# Designing a Nanobody Against Immunity Protein 22

The target is immunity protein 22 from Flavobacteriaceae: MNYNWDNINWIFKPDGSLRDIYIQETSLTDWEKVIDILNSEYNVSYFSENKINKKEVFEYLQDETGEIECKAVSININNVYINCHFFSIEQIEFDIDPREVNSVLEVDTILSFMTTLSSKLKKEIILTEESDENFPLIKINVDEKIFTIVTEKEANDYYSEM
The starting nanobody, numbered sequentially like the target, is the first current lead: EVQLVESGGGTVQPGGSLRLSCEVSGTNDDHYNEGWDRQAPGKQRELVATITFNGTITYADSVKGRFAISRDKDKNTVYLEMNNLKPEDTAVYYCDVIPFVWPDEVPVASWGQGTQVTVSS

Folding the sequences together gives this model.
């Protein structure tokens, strides 16, 4: 069965939390690719600029002092805002606000974004509940032909046992 | 059941062009990811191009700017236009159609028989 709004909207029902997107086991090389993709293919906001300063981001990612200020990047795709956070070299993290996802069109936008990154990085990318990186609601790995969505029942069973 | 028939392969000189076609039958074309892979002798199968259910396109770095994927929904056909072909593009090319699936479902991935592309002088 493929997805439509009726069977996927439960993932994006507003509940006061965000939805997270993760790529795990990343490196600075992966970060460089992502920043280049975001700068070349998407409409980004970084501080007051519309281009991410790669050198500043790398300094922040490698900073162990906590003294360097970093601000998330906002990516606008058809009025869906995807925010990129520079928390770790070994994990690339984005989030979205489910209040912005009101039709299959916004879902398609998010999945197309995830698919692009999976293809170019040759890595798995997942969408989850906020801060729940161990339970993918949506999993995409283009190289391995993986495009999966958990059922609402499976998700409810998982969370009820937490 | 989904069936895929690739065609359009052949032998060309370096710098040449080919257009591959993949006729898709036995499915509704809603929210399927479609793509082209290739495999050269003795090498791993690699992704060449994808077109998502929403028409978003990605390419492998090795073919970006030379290859173009497209889809004609009226003809249920996916195309790969290959320009400025190089000897390293020599491979069997496969198309596929991949829906999103729930974890408890048997994956429905379909592959054709492939079509040979040979680039040699």
């Amino acid at each position: 069965m493929n997805y439509n709004w009726d069977n996927i909207n439960w993932i994006f029902k507003p509940d006061g939390s965000l939805r997270d997107i993760y790529i795990q086991e990343t490196s600075l090389t992966d970060w460089e690719k992502v920043i280049d993709i975001l700068n070349s293919e998407y409409n980004v906001s970084y501080f007051s600029e519309n281009k991410i300063n790669k050198k500043e981001v790398f300094e922040y990612l490698q900073d162990e002092t906590g003294e360097i200020e970093c601000k998330a990047v906002s990516i606008n795709i058809n009025n869906v805002y995807i925010n990129c956070h520079f928390f770790s070299i070994e994990q690339i993290e984005f989030d979205i606000d489910p209040r912005e996802v009101n039709s299959v069109l916004e879902v398609d936008t998010i999945l197309s974004f995830m698919t692009t990154l999976s293809s170019k990085l040759k890595k798995e990318i997942i969408l989850t509940e906020e801060s729940d990186e161990n339970f993918p609601l949506i999993k995409i790995n283009v190289d391995e032909k993986i495009f999966t969505i958990v059922t609402e029942k499976e998700a409810n069973d998982y969370y009820s046992e937490m | 059941e989904v069936q895929l028939v690739e065609s359009g392969g052949g032998t060309v000189q370096p710098g040449g062009s080919l257009r591959l076609s993949c006729e898709v039958s036995g499915t509704n074309d809603d929210h399927y990811n479609e793509g082209w892979d290739r495999q050269a002798p003795g090498k791993q199968r690699e992704l060449v191009a994808t077109i998502t259910f929403n028409g978003t396109i990605t390419y492998a770095d090795s073919v970006k700017g030379r290859f173009a994927i497209s889809r004609d929904k009226d003809k249920n056909t996916v195309y790969l236009e290959m320009n400025n072909l190089k000897p390293e593009d020599t491979a069997v090319y496969y198309c596929d159609v991949i829906p999103f699936v729930w974890p408890d479902e048997v994956p429905v991935a379909s592959w054709g028989q492939g079509t040979q592309v040979t680039v040699s002088s």

The structures are computed models, and every outcome below is a predicted change in binding, not one measured in a laboratory.

## 1. I98F

I98 sits in CDR3 of the binder, where it rests against K145 and F147 of the target. The edit replaces this branched aliphatic side chain with an aromatic ring.

Predicted affinity increases, and I98F is carried forward. F98 keeps the same two neighbors, K145 and F147. Nearby, the backbone of binder F100 now hydrogen-bonds with that of target M1, while binder E105 loses its own hydrogen bond to M1. A likely reason for the gain is the larger, flat aromatic surface that F98 offers to F147.

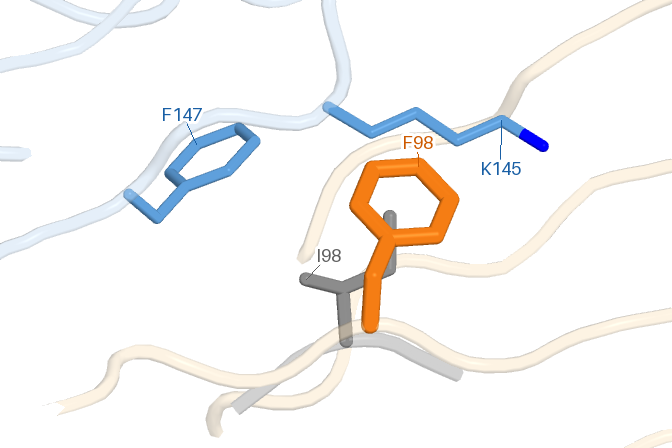
Close-up of I98F, with the old side chain in gray, the new one in orange, and target residues K145 and F147 in blue. These views use one predicted model apiece and draw its polar contacts as dashes; the discussion ignores those that don't recur across predictions.

## 2. N54S and P103I

Two edits are made together. In CDR2, N54 touches target S112 and T115 and hydrogen-bonds to T116 and to the backbone of S112. In CDR3, P103 lies against target I149 and V150.

The pair is predicted to be harmless but no improvement, so the current lead stays as it is. S54 keeps only its contact with S112. I103 still touches V150, and its backbone now hydrogen-bonds with that of I149. Perhaps the loss at 54 and the gain at 103 offset each other, but the paired test cannot show this.

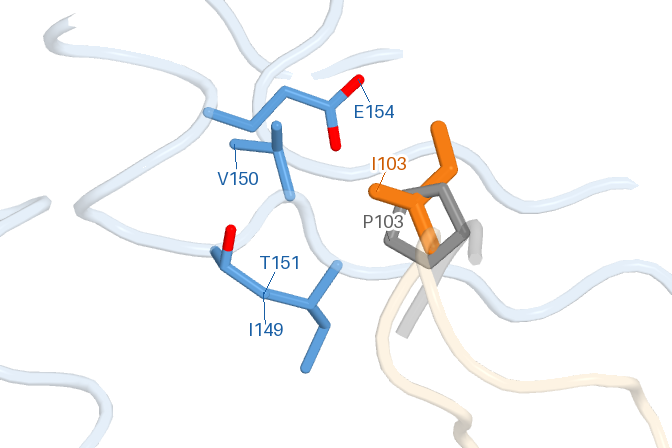
Close-up of P103I, with target residues I149, V150, T151 and E154.

## 3. D96E

D96, in CDR3, forms a salt bridge with target K145. The edit keeps the negative charge and lengthens the side chain by one carbon.

Predicted binding is weaker, and the edit is dropped. E96 retains the salt bridge and also lies along K145, so the charge pairing itself survives. What disappears is the backbone hydrogen bond between binder F100 and target M1. The longer side chain may fit less comfortably here, disturbing the neighboring loop.

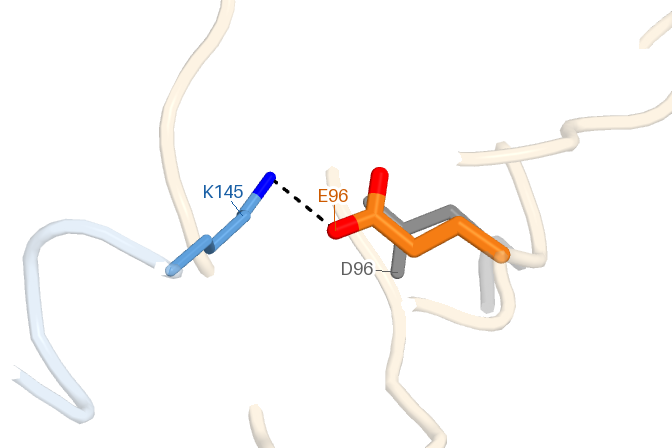
Close-up of D96E, with target residue K145.

## 4. V101G and W102F

Both edits fall in CDR3. The backbone of V101 hydrogen-bonds with target F147 and I149, while the side chain of W102 covers M1, I149, V150 and T151.

Together they are predicted to be harmful, and neither is kept. G101 preserves both backbone hydrogen bonds. F102 reaches M1, N7, I149 and T151 but no longer V150. Elsewhere, binder T56 loses its hydrogen bond to target T116. The smaller ring at 102 probably buries less surface, though this design alone cannot say how much of the loss belongs to either edit.

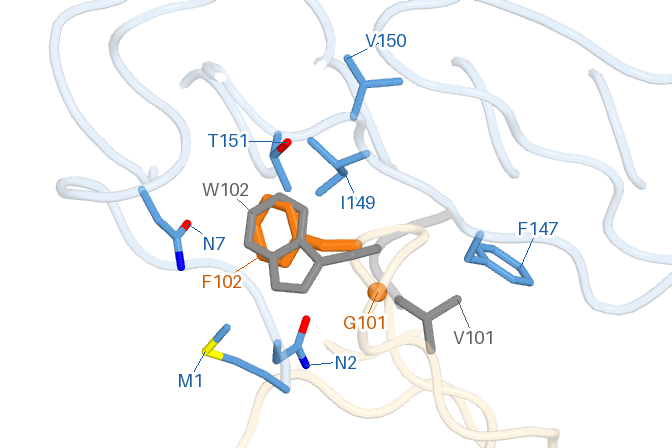
Close-up of W102F and V101G, with target residues M1, N2, N7, F147, I149, V150 and T151.

## 5. P103G

This edit returns to P103, which in the current lead touches target I149 and V150. Glycine removes the side chain altogether.

Computed binding goes up, and P103G joins the lead. G103 gives up the side-chain contacts, but its backbone now hydrogen-bonds with that of I149, and neighboring V101 gains contact with target T148. Glycine's small size and flexibility may let this stretch of loop settle better against the target. The hydrogen bond cannot be the whole story, since I103 made it too, in a design that also carried N54S.

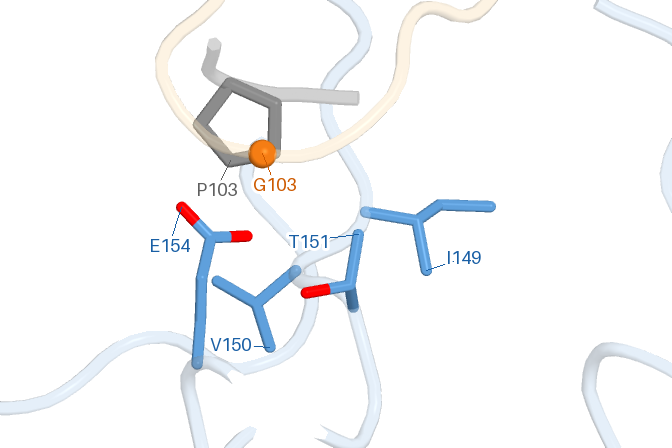
Close-up of P103G, with target residues I149, V150, T151 and E154.

## 6. V101G

Here V101G is tried without a partner. In the current lead, V101 pairs through its backbone with target F147 and I149, and its side chain touches T148.

The edit is predicted to be damaging, and V101 stays. G101 keeps the backbone pairing but loses the contact with T148. New contacts appear elsewhere, including a hydrogen bond from binder W102 to the backbone of target M1, yet they do not make up the difference. The missing side chain, and perhaps the extra flexibility of glycine, is the likely cost.

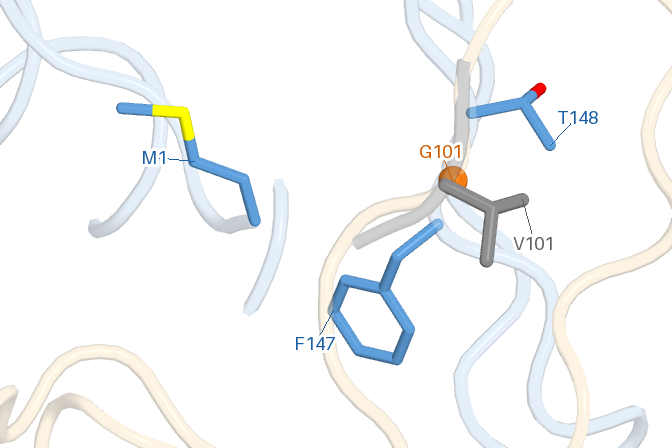
Close-up of V101G, with target residues M1, F147 and T148.

## 7. D30Y and T52F

D30, in CDR1, makes only marginal contact with target N2. T52, in CDR2, sits against T115 and V142. Both receive an aromatic ring.

Predicted affinity decreases, and both edits are set aside. Y30 finds no lasting partner on the target. F52 holds T115 and V142 and adds F147, but binder T56 loses its hydrogen bond to T116, and W102 no longer rests on M1. Bulk at 52 may push its surroundings out of place, though the two edits are not separated.

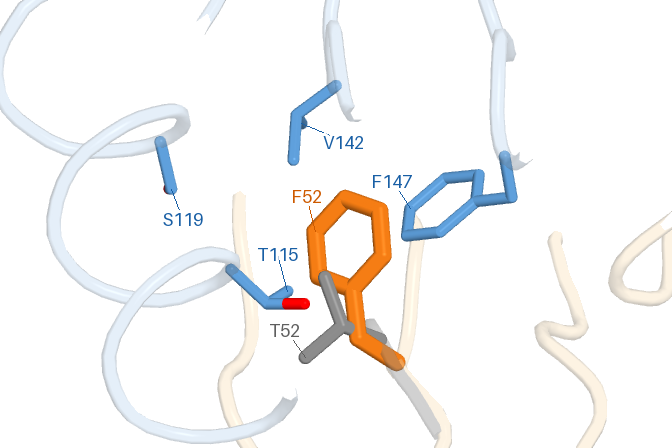
Close-up of T52F, with target residues T115, S119, V142 and F147.

## 8. F100H

F100 lies at the heart of CDR3's contact with the target, touching M1, Y3, L111, I140, F147 and I149. Histidine is also a ring, but a smaller and more polar one.

Predicted binding is much weaker, and F100 remains. The model does not settle on a trustworthy placement for this design, so its new contacts cannot be read. The polarity of histidine is a plausible culprit, because most of F100's neighbors are hydrophobic.

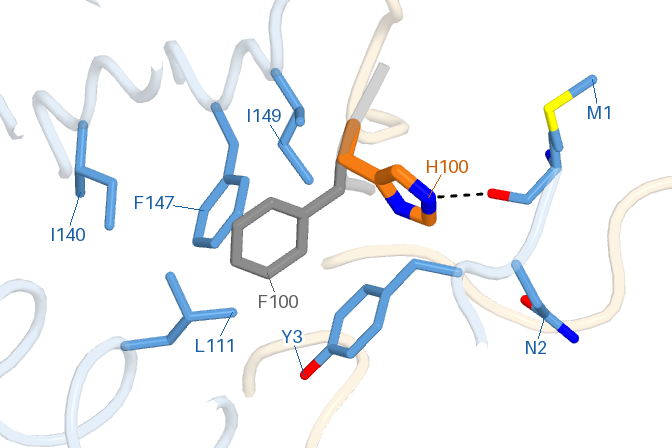
Close-up of F100H, with target residues M1, N2, Y3, L111, I140, F147 and I149.

## 9. D96V

D96 is edited again, this time to an uncharged side chain. In the current lead it both touches target K145 and forms a salt bridge with it.

The change is predicted to be tolerated, with no real gain or loss, so D96 stays. V96 still rests against K145, without the salt bridge. The lead also has D37, a framework residue that pairs with K145, which may be why the charge at 96 can be spared.

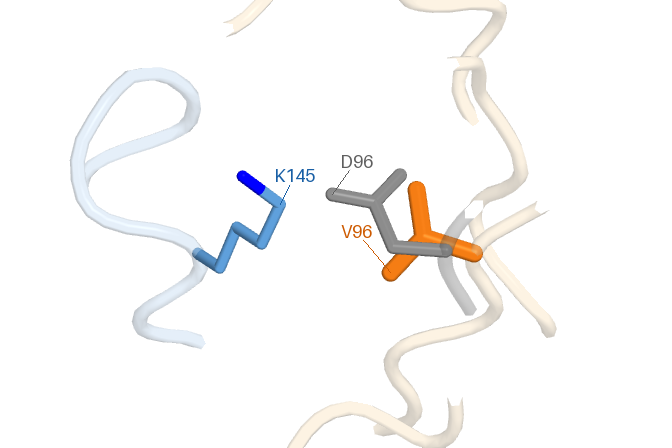
Close-up of D96V, with target residue K145.

## 10. D29T

D29, in CDR1, touches target N2 at the margin of the interface. Threonine is similar in size but carries no charge.

Predicted affinity barely moves, and the current lead is unchanged. T29 has no lasting contact with the target. The lost touch on N2 was probably worth little.

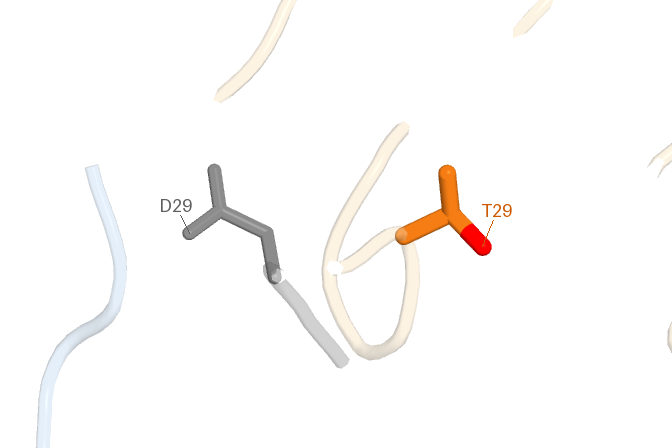
Close-up of D29T, with the old binder laid onto the new pose and no target residue close enough to be drawn.

## 11. N33E

N33, in CDR1, rests against target F147. The edit brings in a longer, negatively charged side chain.

It is predicted to be severely damaging, and N33 is retained. E33 touches K145 and F147 and forms a salt bridge with K145, but binder D37 loses its own. Binder H31 also lets go of Y3 and D108. One salt bridge has in effect replaced another, and a charge now sits beside hydrophobic F147, which probably costs more than it returns.

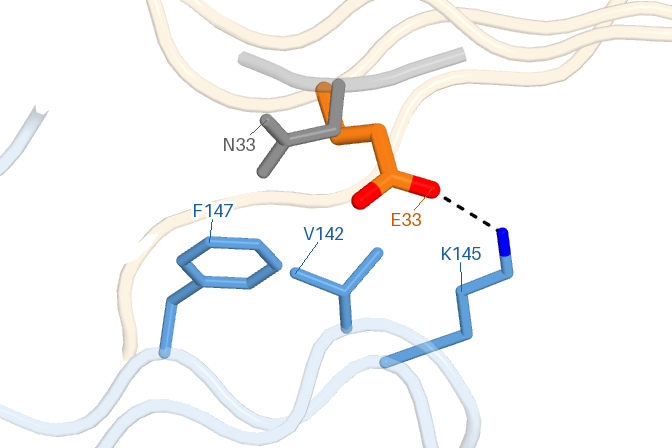
Close-up of N33E, with target residues V142, K145 and F147.

## 12. F100W and D104T

Two CDR3 edits arrive together. F100 touches M1, Y3, L111, I140, F147 and I149, while D104 sits near target E154, a residue of like charge.

Computed binding goes up by a large margin, and both edits are carried forward. W100 gives up M1 but adds I138 and T148 to its other contacts. T104 hydrogen-bonds to E154 through its backbone. A larger aromatic surface and the removal of a repulsive charge are both sensible explanations, but the design does not reveal their shares.

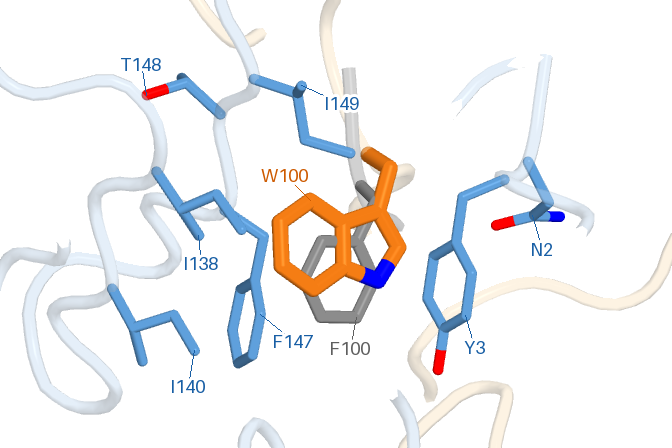
Close-up of F100W, with target residues N2, Y3, I138, I140, F147, T148 and I149.

## 13. V101G, on the new lead

The same edit is now tested beside W100. V101 still pairs through its backbone with target F147 and I149, but its side chain no longer has a listed contact.

This time the edit is predicted to be harmless, and V101 is kept. G101 makes the same backbone hydrogen bonds. With W100 now covering T148, the valine side chain may simply have less to contribute than before.

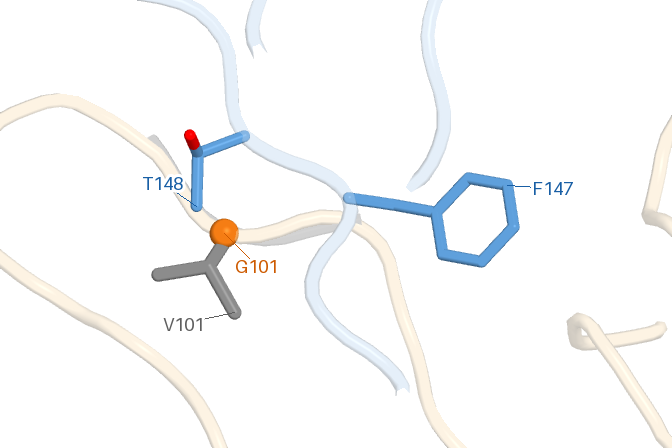
Close-up of V101G on the new lead, with target residues F147 and T148.

## 14. G103D

G103 hydrogen-bonds with I149, backbone to backbone. Aspartate adds a side chain and a negative charge.

Predicted binding is weaker, and G103 stays. D103 preserves the hydrogen bond and even adds contact with I149 and V150, but it brings its charge close to E154. Repulsion between the two is the likely reason.

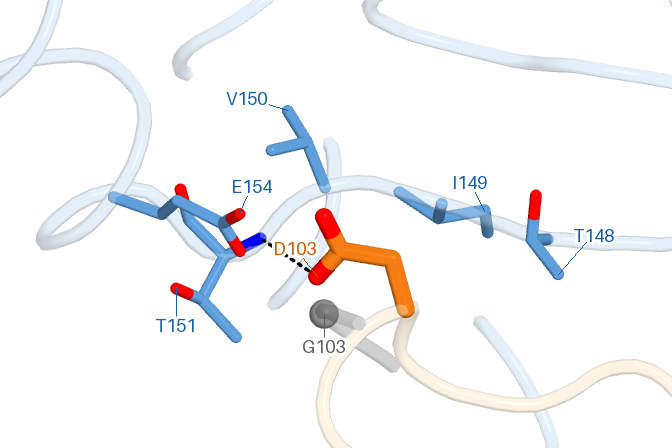
Close-up of G103D, with target residues T148, I149, V150, T151 and E154.

## 15. P107N

P107, near the end of CDR3, rests on target I146. Asparagine exchanges its ring for a polar side chain.

The edit is predicted to be neutral, and P107 remains. N107 has no lasting contact with the target, which suggests that the touch on I146 adds little.

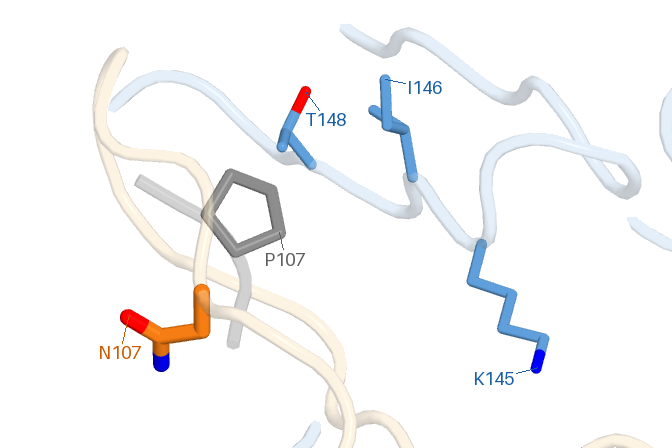
Close-up of P107N, with target residues K145, I146 and T148.

## The overall best

The best design carries I98F, P103G, F100W and D104T, and its predicted binding is far stronger than that of the starting nanobody: EVQLVESGGGTVQPGGSLRLSCEVSGTNDDHYNEGWDRQAPGKQRELVATITFNGTITYADSVKGRFAISRDKDKNTVYLEMNNLKPEDTAVYYCDVFPWVWGTEVPVASWGQGTQVTVSS

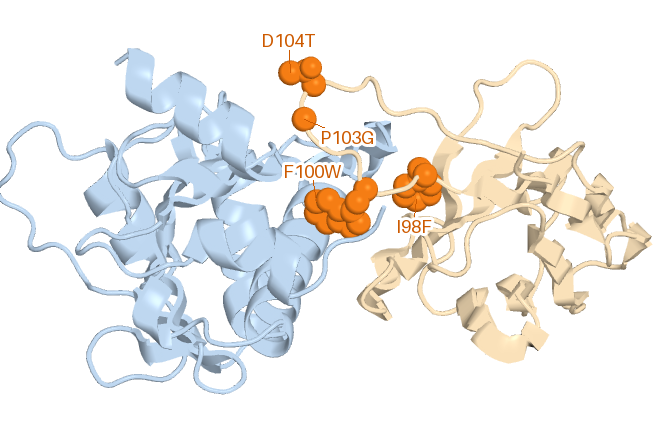
The whole final complex, with the target in pale blue, the binder in pale orange, and the side chains that differ from the start as orange spheres.

## What this target wants from a binder

The predictions favor a CDR3 that sets aromatic side chains against the target's hydrophobic strands. Position 100 matters most: it wants a large, mostly nonpolar ring, and histidine fares badly. Phenylalanine suits position 98, beside F147. Tryptophan is the safer choice at 102, although its replacement was tested only alongside V101G.

Between these rings, the backbone does much of the work. Positions 101 and 103 pair with F147 and I149. Glycine is favored at 103, while at 101 the value of valine depends on its surroundings.

Charge needs care. Near E154, the predictions advise against negative side chains: aspartate at 103 hurts, and removing it at 104 accompanied the largest gain. K145 is served by D37, so a further acid at 33 is harmful, and the one at 96 can be replaced by valine but not improved by glutamate. Positions 29 and 107 tolerate change and offer little to gain.